The target is a postulated decoy of host sigma70 or sigmaS, possibly just one domain of it.

Target sequence: MSRRQNMERWSGVVTSSIKPVATVVKEVVEETPVKTQTIVSLSDEELEHRRRANQIEFDLRIARSYNSKNDDARSRNLQFALTLSDWTSLMSQPTCLYSGKVFSSRGDSPNSRTMERINPMLGYTPENTIAVTKAANSEKSSLDAFMKGSVILPEVKLKLLRKAAYQIEKQLKIKG

Starting nanobody, numbered sequentially along the chain: EVQLVESGGGLVQAGGSLRLSCVASGITGKPLYLAWYRQPPGNERDWVATILSDNTFYADSVKGRFTVSRDNAKNTLYLQMNSLEPEDTATYYCWDRKNAIWGQGTLVTVSS

Predicted complex (target, then binder):
């Protein structure tokens, strides 16, 4: 599919020179203060203005989150080997890899987007980074903490993980 | 320029099988993250399956029936769909994370 088709079919997803933004499609139905009971269609100029404003907002979100995560990784002495292009693509990921849920645009939602290191012993690389919901990230972080902890002997951790894996496999067979 | 082109859709009876292909062109380097999505008529686009490096992930509704795979030499992503149900009727899209692009889609219709 061409970059133009991505824009038209997914509400402003743009390629190389123009980055995707949150769509204004829902705003087209908004009433103006003067015509409260009439839906007014937007002119081509108004639609273009909204597309541009959405693109700017998306670009600012990308830049802000990219800088913030880079600073966070640096402060934690974690490798950060993502280009801005890699980050933009992660921000465009449609659904959470761990749960399949669609990301919410609200920052305080359990379905809000966050970036997850699959292996917490490695840094942010394209192979080790995915977009997931805050809820999925929080659930996965418990496993990460278990693996990093030192109170439980390693051989006991292995036994516990094997028991957990077996129980999950039984559950999957019962469900399907 | 990077393009994704899906094919292999069609009309099939419930219980039947189809194999979808998504051919990628103009891609430099090995695709890391490729996914299948589907859009049922009148509904939003739903996640179906993802291949990340050598690991595969499936939505609950298709697990055990669908298999995602790829042939890196042909830059092709596949979706093998078995035991099709009428609820699988949708336009199927592939998505490439690196370039954040979608294919044009291929229609699958499953009749009862």
């Amino acid at each position: 599919m061409s970059r133009r088709q991505n824009m038209e079919r997914w509400s402003g997803v743009v390629t190389s020179s123009i980055k995707p933004v949150a769509t204004v499609v829902k705003e087209v139905v908004e009433e103006t203060p003067v015509k409260t009971q009439t839906i007014v269609s937007l002119s081509d100029e108004e639609l273009e203005h909204r597309r541009r404003a959405n693109q700017i907002e998306f670009d600012l979100r990308i830049a802000r989150s990219y800088n913030s995560k880079n600073d966070d990784a640096r402060s934690r002495n974690l490798q950060f080997a993502l280009t801005l292009s890699d980050w933009t693509s992660l921000m465009s990921q449609p659904t959470c890899l761990y749960s399949g849920k669609v990301f919410s645009s609200r920052g305080d939602s359990p379905n809000s987007r966050t970036m997850e290191r699959i292996n917490p012993m490695l840094g942010y690389t394209p192979e080790n980074t995915i977009a997931v919901t805050k809820a999925a990230n929080s659930e996965k972080s418990s496993l990460d903490a278990f693996m990093k902890g030192s109170v439980i002997l390693p051989e006991v951790k292995l036994k516990l993980l094997r028991k957990a894996a077996y129980q999950i496999e039984k559950q999957l067979k019962i469900k399907g | 320029e990077v393009q994704l082109v899906e094919s292999g859709g069609g009309l099939v009876q419930a219980g039947g099988s189809l194999r979808l292909s998504c051919v990628a062109s103009g891609i430099t380097g090995k695709p890391l993250y490729l996914a299948w999505y589907r859009q049922p008529p009148g509904n939003e686009r739903d996640w179906v399956a993802t291949i990340l490096s050598d690991n595969t992930f499936y939505a609950d509704s298709v697990k055990g029936r669908f298999t995602v795979s790829r042939d890196n030499a042909k830059n092709t992503l596949y979706l093998q769909m078995n035991s099709l149900e009428p609820e699988d009727t949708a336009t199927y899209y592939c998505w490439d994370r690196k370039n954040a692009i979608w294919g044009q889609g291929t229609l699958v219709t499953v009749s009862s």

Every structure and outcome here is computed, and none comes from a laboratory measurement.

What does Leu32Lys/Ile101Leu, in the nanobody's CDR1 and CDR3, do to the starting template? It gives a far poorer predicted binder. The binder's Leu32 rests against the target's Pro126 and Glu127, while Ile101 has no lasting contact. The mutant cannot be placed on the target with confidence. Lysine might seem a good partner for a glutamate, but it may cover the proline ring less well than a branched hydrocarbon does. Either substitution could be responsible.

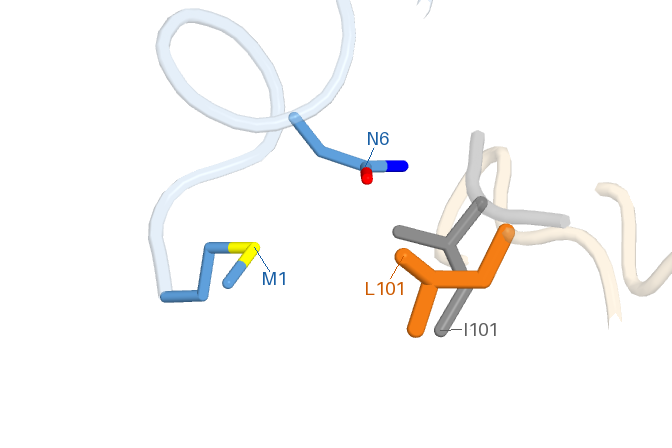
Ile101Leu is shown with the target's Met1 and Asn6, with the old side chain gray, the new one orange and target residues blue. In every panel, a dashed line is a polar contact in that particular model; the text follows the consensus of the predictions, so the two can differ.

How does Tyr33Asn/Phe57Tyr, in CDR1 and CDR2, compare? It ranks far worse. In the template, Tyr33 lies against the target's Gln93 and Leu97, and Phe57 meets the same leucine. No reliable binding position emerges for the mutant. Both substitutions put more polar groups near that leucine, though losing a whole ring at 33 is the more drastic change.

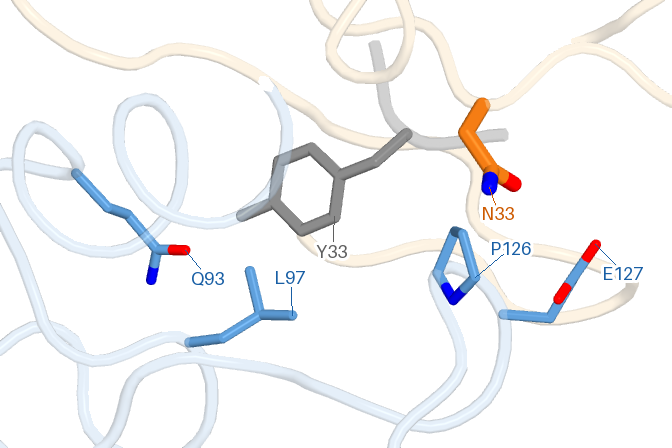
Tyr33Asn is shown with the target's Gln93, Leu97, Pro126 and Glu127.

What happens when CDR3 receives Lys98Ser/Ala100Ile? Predicted binding improves, and this mutant becomes the template. The binder's Ala100 only grazes the target's helical Ser89 and Ser92, whereas isoleucine packs against both and against Thr88. Ser98 keeps the backbone hydrogen bond that lysine makes to Ser89. The binder also shifts, and its Arg97 gains a hydrogen bond to the target's Gln93. Fuller coverage of the helix is a plausible explanation, although the two substitutions are not tested apart.

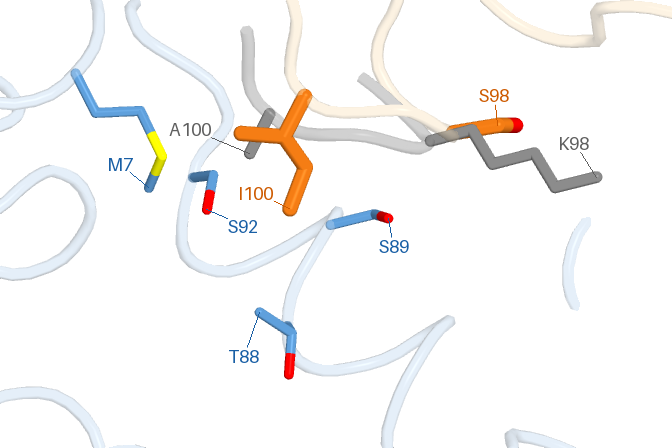
Lys98Ser/Ala100Ile is shown with the target's Met7, Thr88, Ser89 and Ser92.

Where does Tyr33Ile/Leu52Ile, in CDR1 and CDR2, rank? It falls far below the template, and its placement on the target is uncertain. The binder's Leu52 only brushes the target's Leu97, Ile118 and Ile130, so little contact is at stake there. Tyr33 has more to lose: isoleucine is hydrophobic, but probably cannot span the target's Gln93 and Leu97 as a flat ring does.

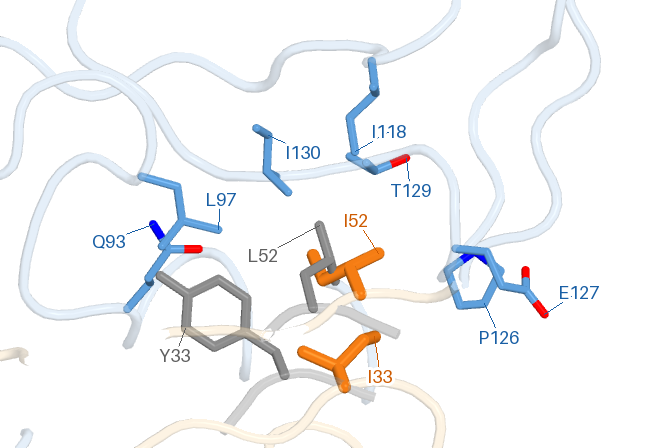
Tyr33Ile/Leu52Ile is shown with the target's Gln93, Leu97, Ile118 and Ile130.

What about Leu32Thr/Ser98Gly, in CDR1 and CDR3? The modelled interaction gets weaker. The smaller, more polar Thr32 fails to keep leucine's packing on the target's Pro126 and Glu127. Gly98 still makes the backbone hydrogen bond to the target's Ser89, which needs no side chain. The binder shifts, however, and its Arg97 loses contact with the target's Leu90. Reduced packing at 32 or a looser CDR3 could each contribute.

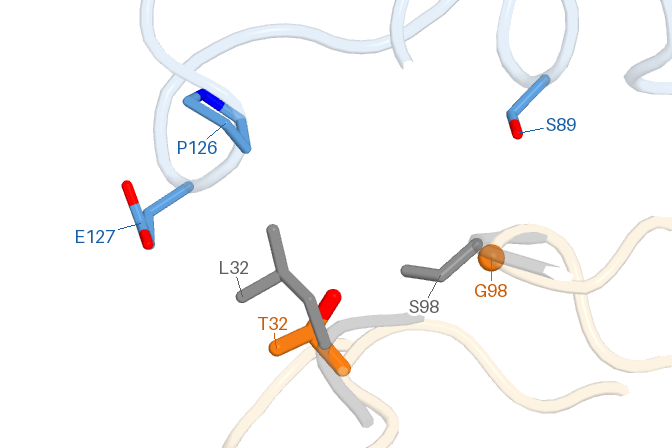
Leu32Thr/Ser98Gly is shown with the target's Ser89, Pro126 and Glu127.

How does the nanobody respond to Tyr33Pro/Trp95Arg, in the same two loops? Predicted binding is greatly reduced, and no dependable complex is found. The template's Trp95 covers the target's Ser92, Gln93 and Pro94, and Tyr33 shares Gln93 with it. The mutant gives up both aromatic side chains, while proline constrains the backbone and arginine brings a charge to a packed surface. Any of these could be costly.

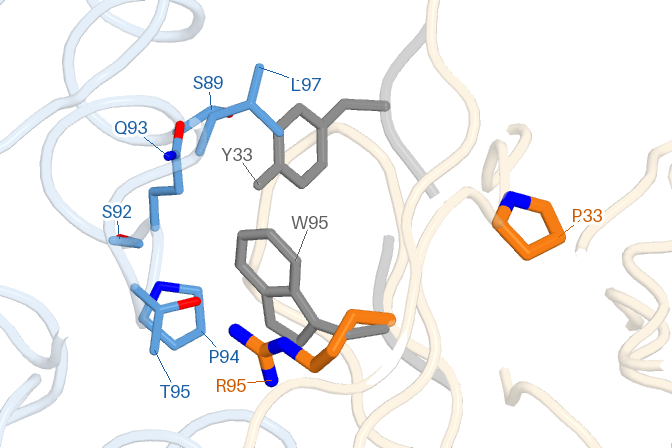
Tyr33Pro/Trp95Arg is laid onto the template's pose, with the target's Ser92, Gln93, Pro94 and Leu97.

What is the effect of Thr50Arg/Asn99Gly, in CDR2 and CDR3? The mutant scores far below the template. The binder's Thr50 is another neighbor of the target's Leu97, while Asn99 makes no consistent contact. A long, charged arginine probably fits badly where threonine sits, and glycine may loosen CDR3. With no trustworthy structure of the mutant complex, both remain inferences.

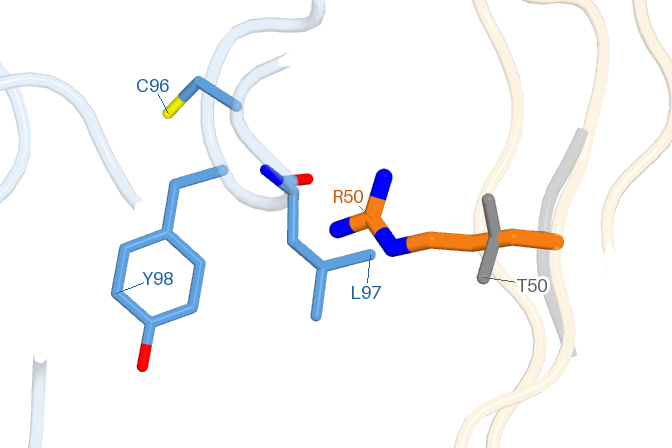
Thr50Arg is laid onto the template's pose, with the target's Cys96, Leu97 and Tyr98.

How does Tyr33Ile fare when paired with Ile100Leu in CDR3? This is a much poorer predicted binder, with no well-defined position on the target. Leucine has the same volume as isoleucine but branches farther out, which could alter the fit against the target's Thr88, Ser89 and Ser92. Yet Tyr33Ile has now appeared in two large setbacks, so losing the ring may be explanation enough.

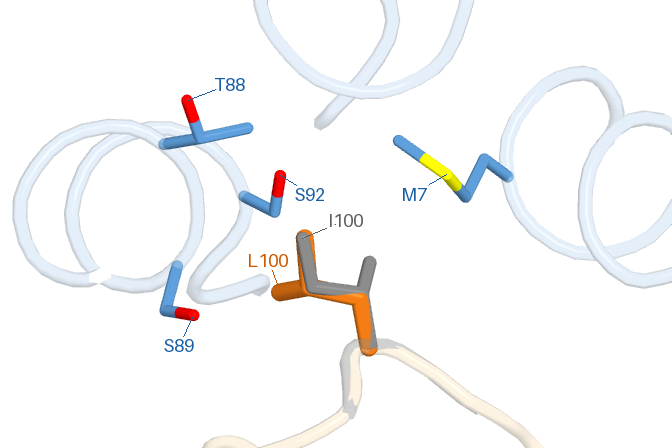
Ile100Leu is laid onto the template's pose, with the target's Met7, Thr88, Ser89 and Ser92.

What comes of Leu32Ile/Phe57Tyr, in CDR1 and CDR2? It ranks better and is carried forward as the template. Ile32 keeps the packing on the target's Pro126 and Glu127, and Tyr57 keeps that on Leu97. The binder shifts, and its Arg97 gives up the hydrogen bond to the target's Gln93, so the contacts do not explain the gain. Since tyrosine is tolerated at 57, Tyr33Asn becomes the likelier cause of the earlier Tyr33Asn/Phe57Tyr result.

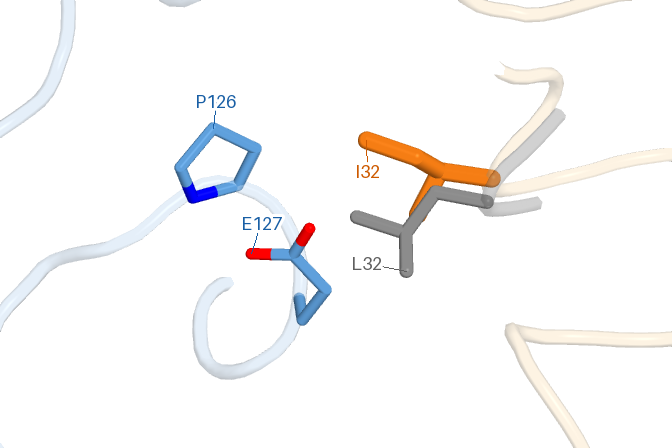
Leu32Ile is shown with the target's Pro126 and Glu127.

How does Tyr33Phe/Ser98Thr, in CDR1 and CDR3, measure up? Predicted binding is reduced. Phe33 still packs on the target's Gln93 and Leu97, and Thr98 retains the backbone hydrogen bond to Ser89. The binder shifts, but no lost contact accounts for the decline. Unlike the mutants without a ring at 33, this one keeps a defined binding position, which suggests that the ring matters.

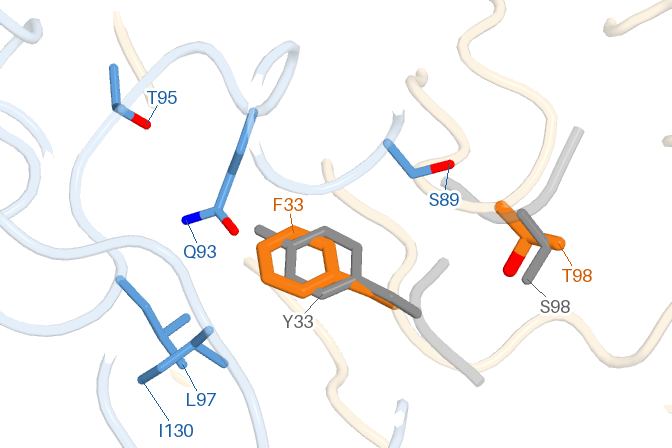
Tyr33Phe/Ser98Thr is shown with the target's Ser89, Gln93 and Leu97.

What follows from Leu52Phe/Ser53Val, side by side in CDR2? The modelled interaction gets stronger, making this the new template. Where leucine hardly reaches the target's Leu97, Ile118 and Ile130, Phe52 packs against all three and against Glu127. Val53 also turns serine's glancing contact with Glu127 into real packing, and the binder shifts. The larger ring probably fills out a hydrophobic patch, while valine can lie along the glutamate's carbon atoms. Their separate contributions are unknown.

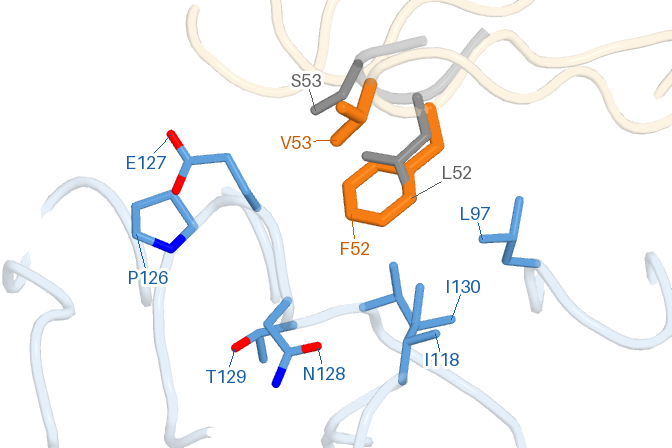
Leu52Phe/Ser53Val is shown with the target's Leu97, Ile118, Glu127 and Ile130.

What does Arg97Ile/Ile100Tyr do in CDR3? It ranks far worse, and the complex can no longer be modelled with confidence. The binder's Arg97 packs on the target's Ser89 and Leu90, makes a backbone hydrogen bond to Ser89, and hydrogen bonds to the backbone of Pro126 and Thr129. It thus bridges two stretches of the target, which isoleucine's short, nonpolar side chain cannot do. Tyrosine at 100 may also crowd the target's helix.

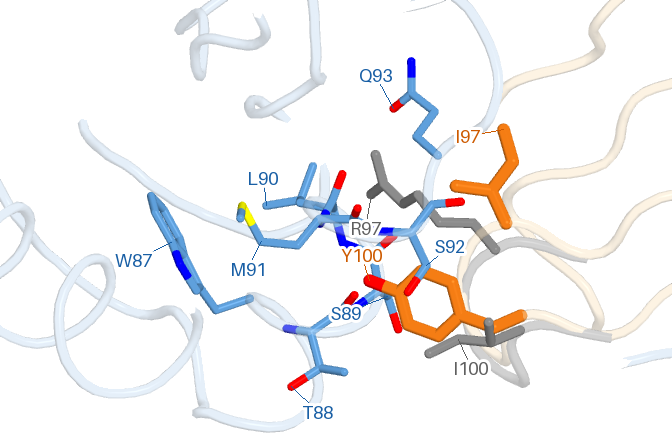
Arg97Ile/Ile100Tyr is laid onto the template's pose, with the target's Thr88, Ser89, Leu90 and Ser92.

And what of Arg97Lys/Ile100Val at the same positions? Predicted binding again drops sharply, with no convincing placement on the target. Lysine keeps the positive charge but lacks arginine's flat, forked tip, which can reach several backbone oxygens at once. Charge alone may therefore be insufficient, although the shorter valine could also lose some of Ile100's packing on the target's helix.

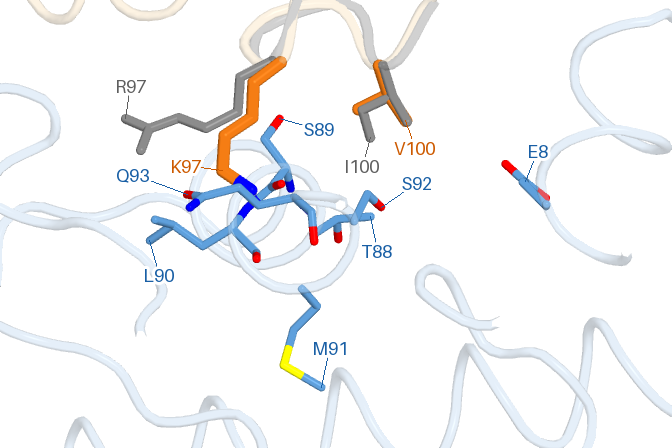
Arg97Lys/Ile100Val is laid onto the template's pose, with the target's Thr88, Ser89, Leu90 and Ser92.

How does Phe52Leu/Val53Gly in CDR2 compare with the template? It is a poorer predicted binder. Leu52 returns to skimming the target's Leu97, Ile118 and Ile130, and Gly53 has no stable contact where valine meets Glu127. This supports the value of packing in this region, again without separating the two positions.

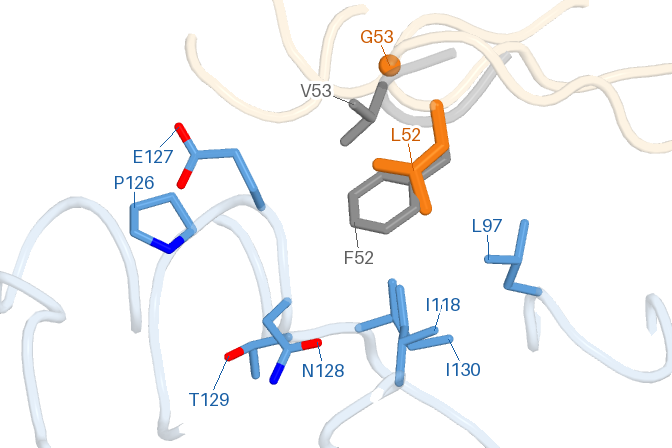
Phe52Leu/Val53Gly is shown with the target's Leu97, Ile118, Glu127 and Ile130.

What happens with Tyr33Phe/Arg97Asn, in CDR1 and CDR3? The mutant scores far below the template. By now the template's Tyr33 hydrogen bonds to the target's Gln93, and phenylalanine keeps the packing but loses that bond. Asn97 retains the backbone hydrogen bond to Ser89 and touches Gln93, but gives up arginine's packing on Ser89 and Leu90 and its bonds to Pro126 and Thr129. As the binder shifts, its Trp47 loses the target's Thr95, and its Trp95 loses Ser92 and Gln93. The earlier Tyr33Phe mutant suffers less, so arginine's removal probably does much of the damage.

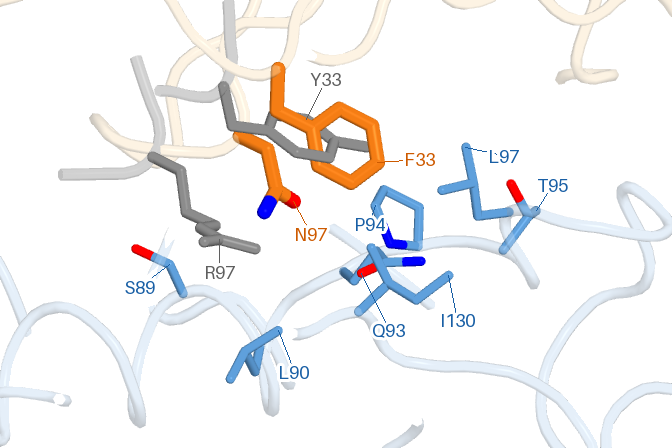
Tyr33Phe/Arg97Asn is shown with the target's Ser89, Leu90, Gln93 and Leu97.

The best design overall carries Leu32Ile/Leu52Phe/Ser53Val/Phe57Tyr/Lys98Ser/Ala100Ile. It is a far better predicted binder than the starting nanobody, and its interface is modelled with confidence.

Final sequence: EVQLVESGGGLVQAGGSLRLSCVASGITGKPIYLAWYRQPPGNERDWVATIFVDNTYYADSVKGRFTVSRDNAKNTLYLQMNSLEPEDTATYYCWDRSNIIWGQGTLVTVSS

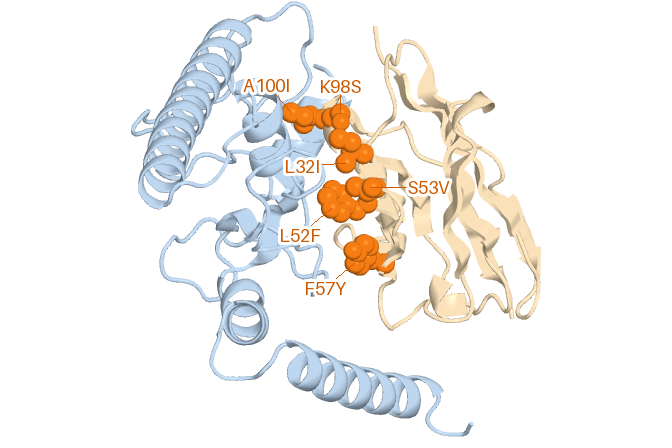
The whole final complex is shown with the target pale blue, the binder pale orange and the side chains that differ from the start as orange spheres.

The predictions favor a binder that covers the target's Leu97 and bridges from the helix at Ser89 to the backbone of Pro126 and Thr129. Arginine at binder position 97 makes that bridge, and tyrosine at 33 both packs on Leu97 and hydrogen bonds to Gln93. Every mutant that replaces either ranks worse, though always with a second substitution present. The binder's Trp95 covers the target's Ser92 to Pro94. Its framework residues Tyr37, Trp47 and Trp102, never varied here, hold the target's loop at Pro94, Thr95 and Gly100.

Around this core, the predictions favor snug, largely nonpolar packing. That means phenylalanine at binder position 52 on the target's Leu97, Ile118 and Ile130, valine at 53 on Glu127, isoleucine at 32 on Pro126 and Glu127, and isoleucine at 100 on the helix. Compact Thr50 and aromatic Tyr57 complete the cover of Leu97. Position 98 bonds through its backbone, and serine serves there. The changes to avoid, judging from these paired substitutions, are removing the ring at 33, replacing Arg97 even with lysine, shrinking the side chains at 52 and 53, and putting long, charged side chains at 32, 50 or 95.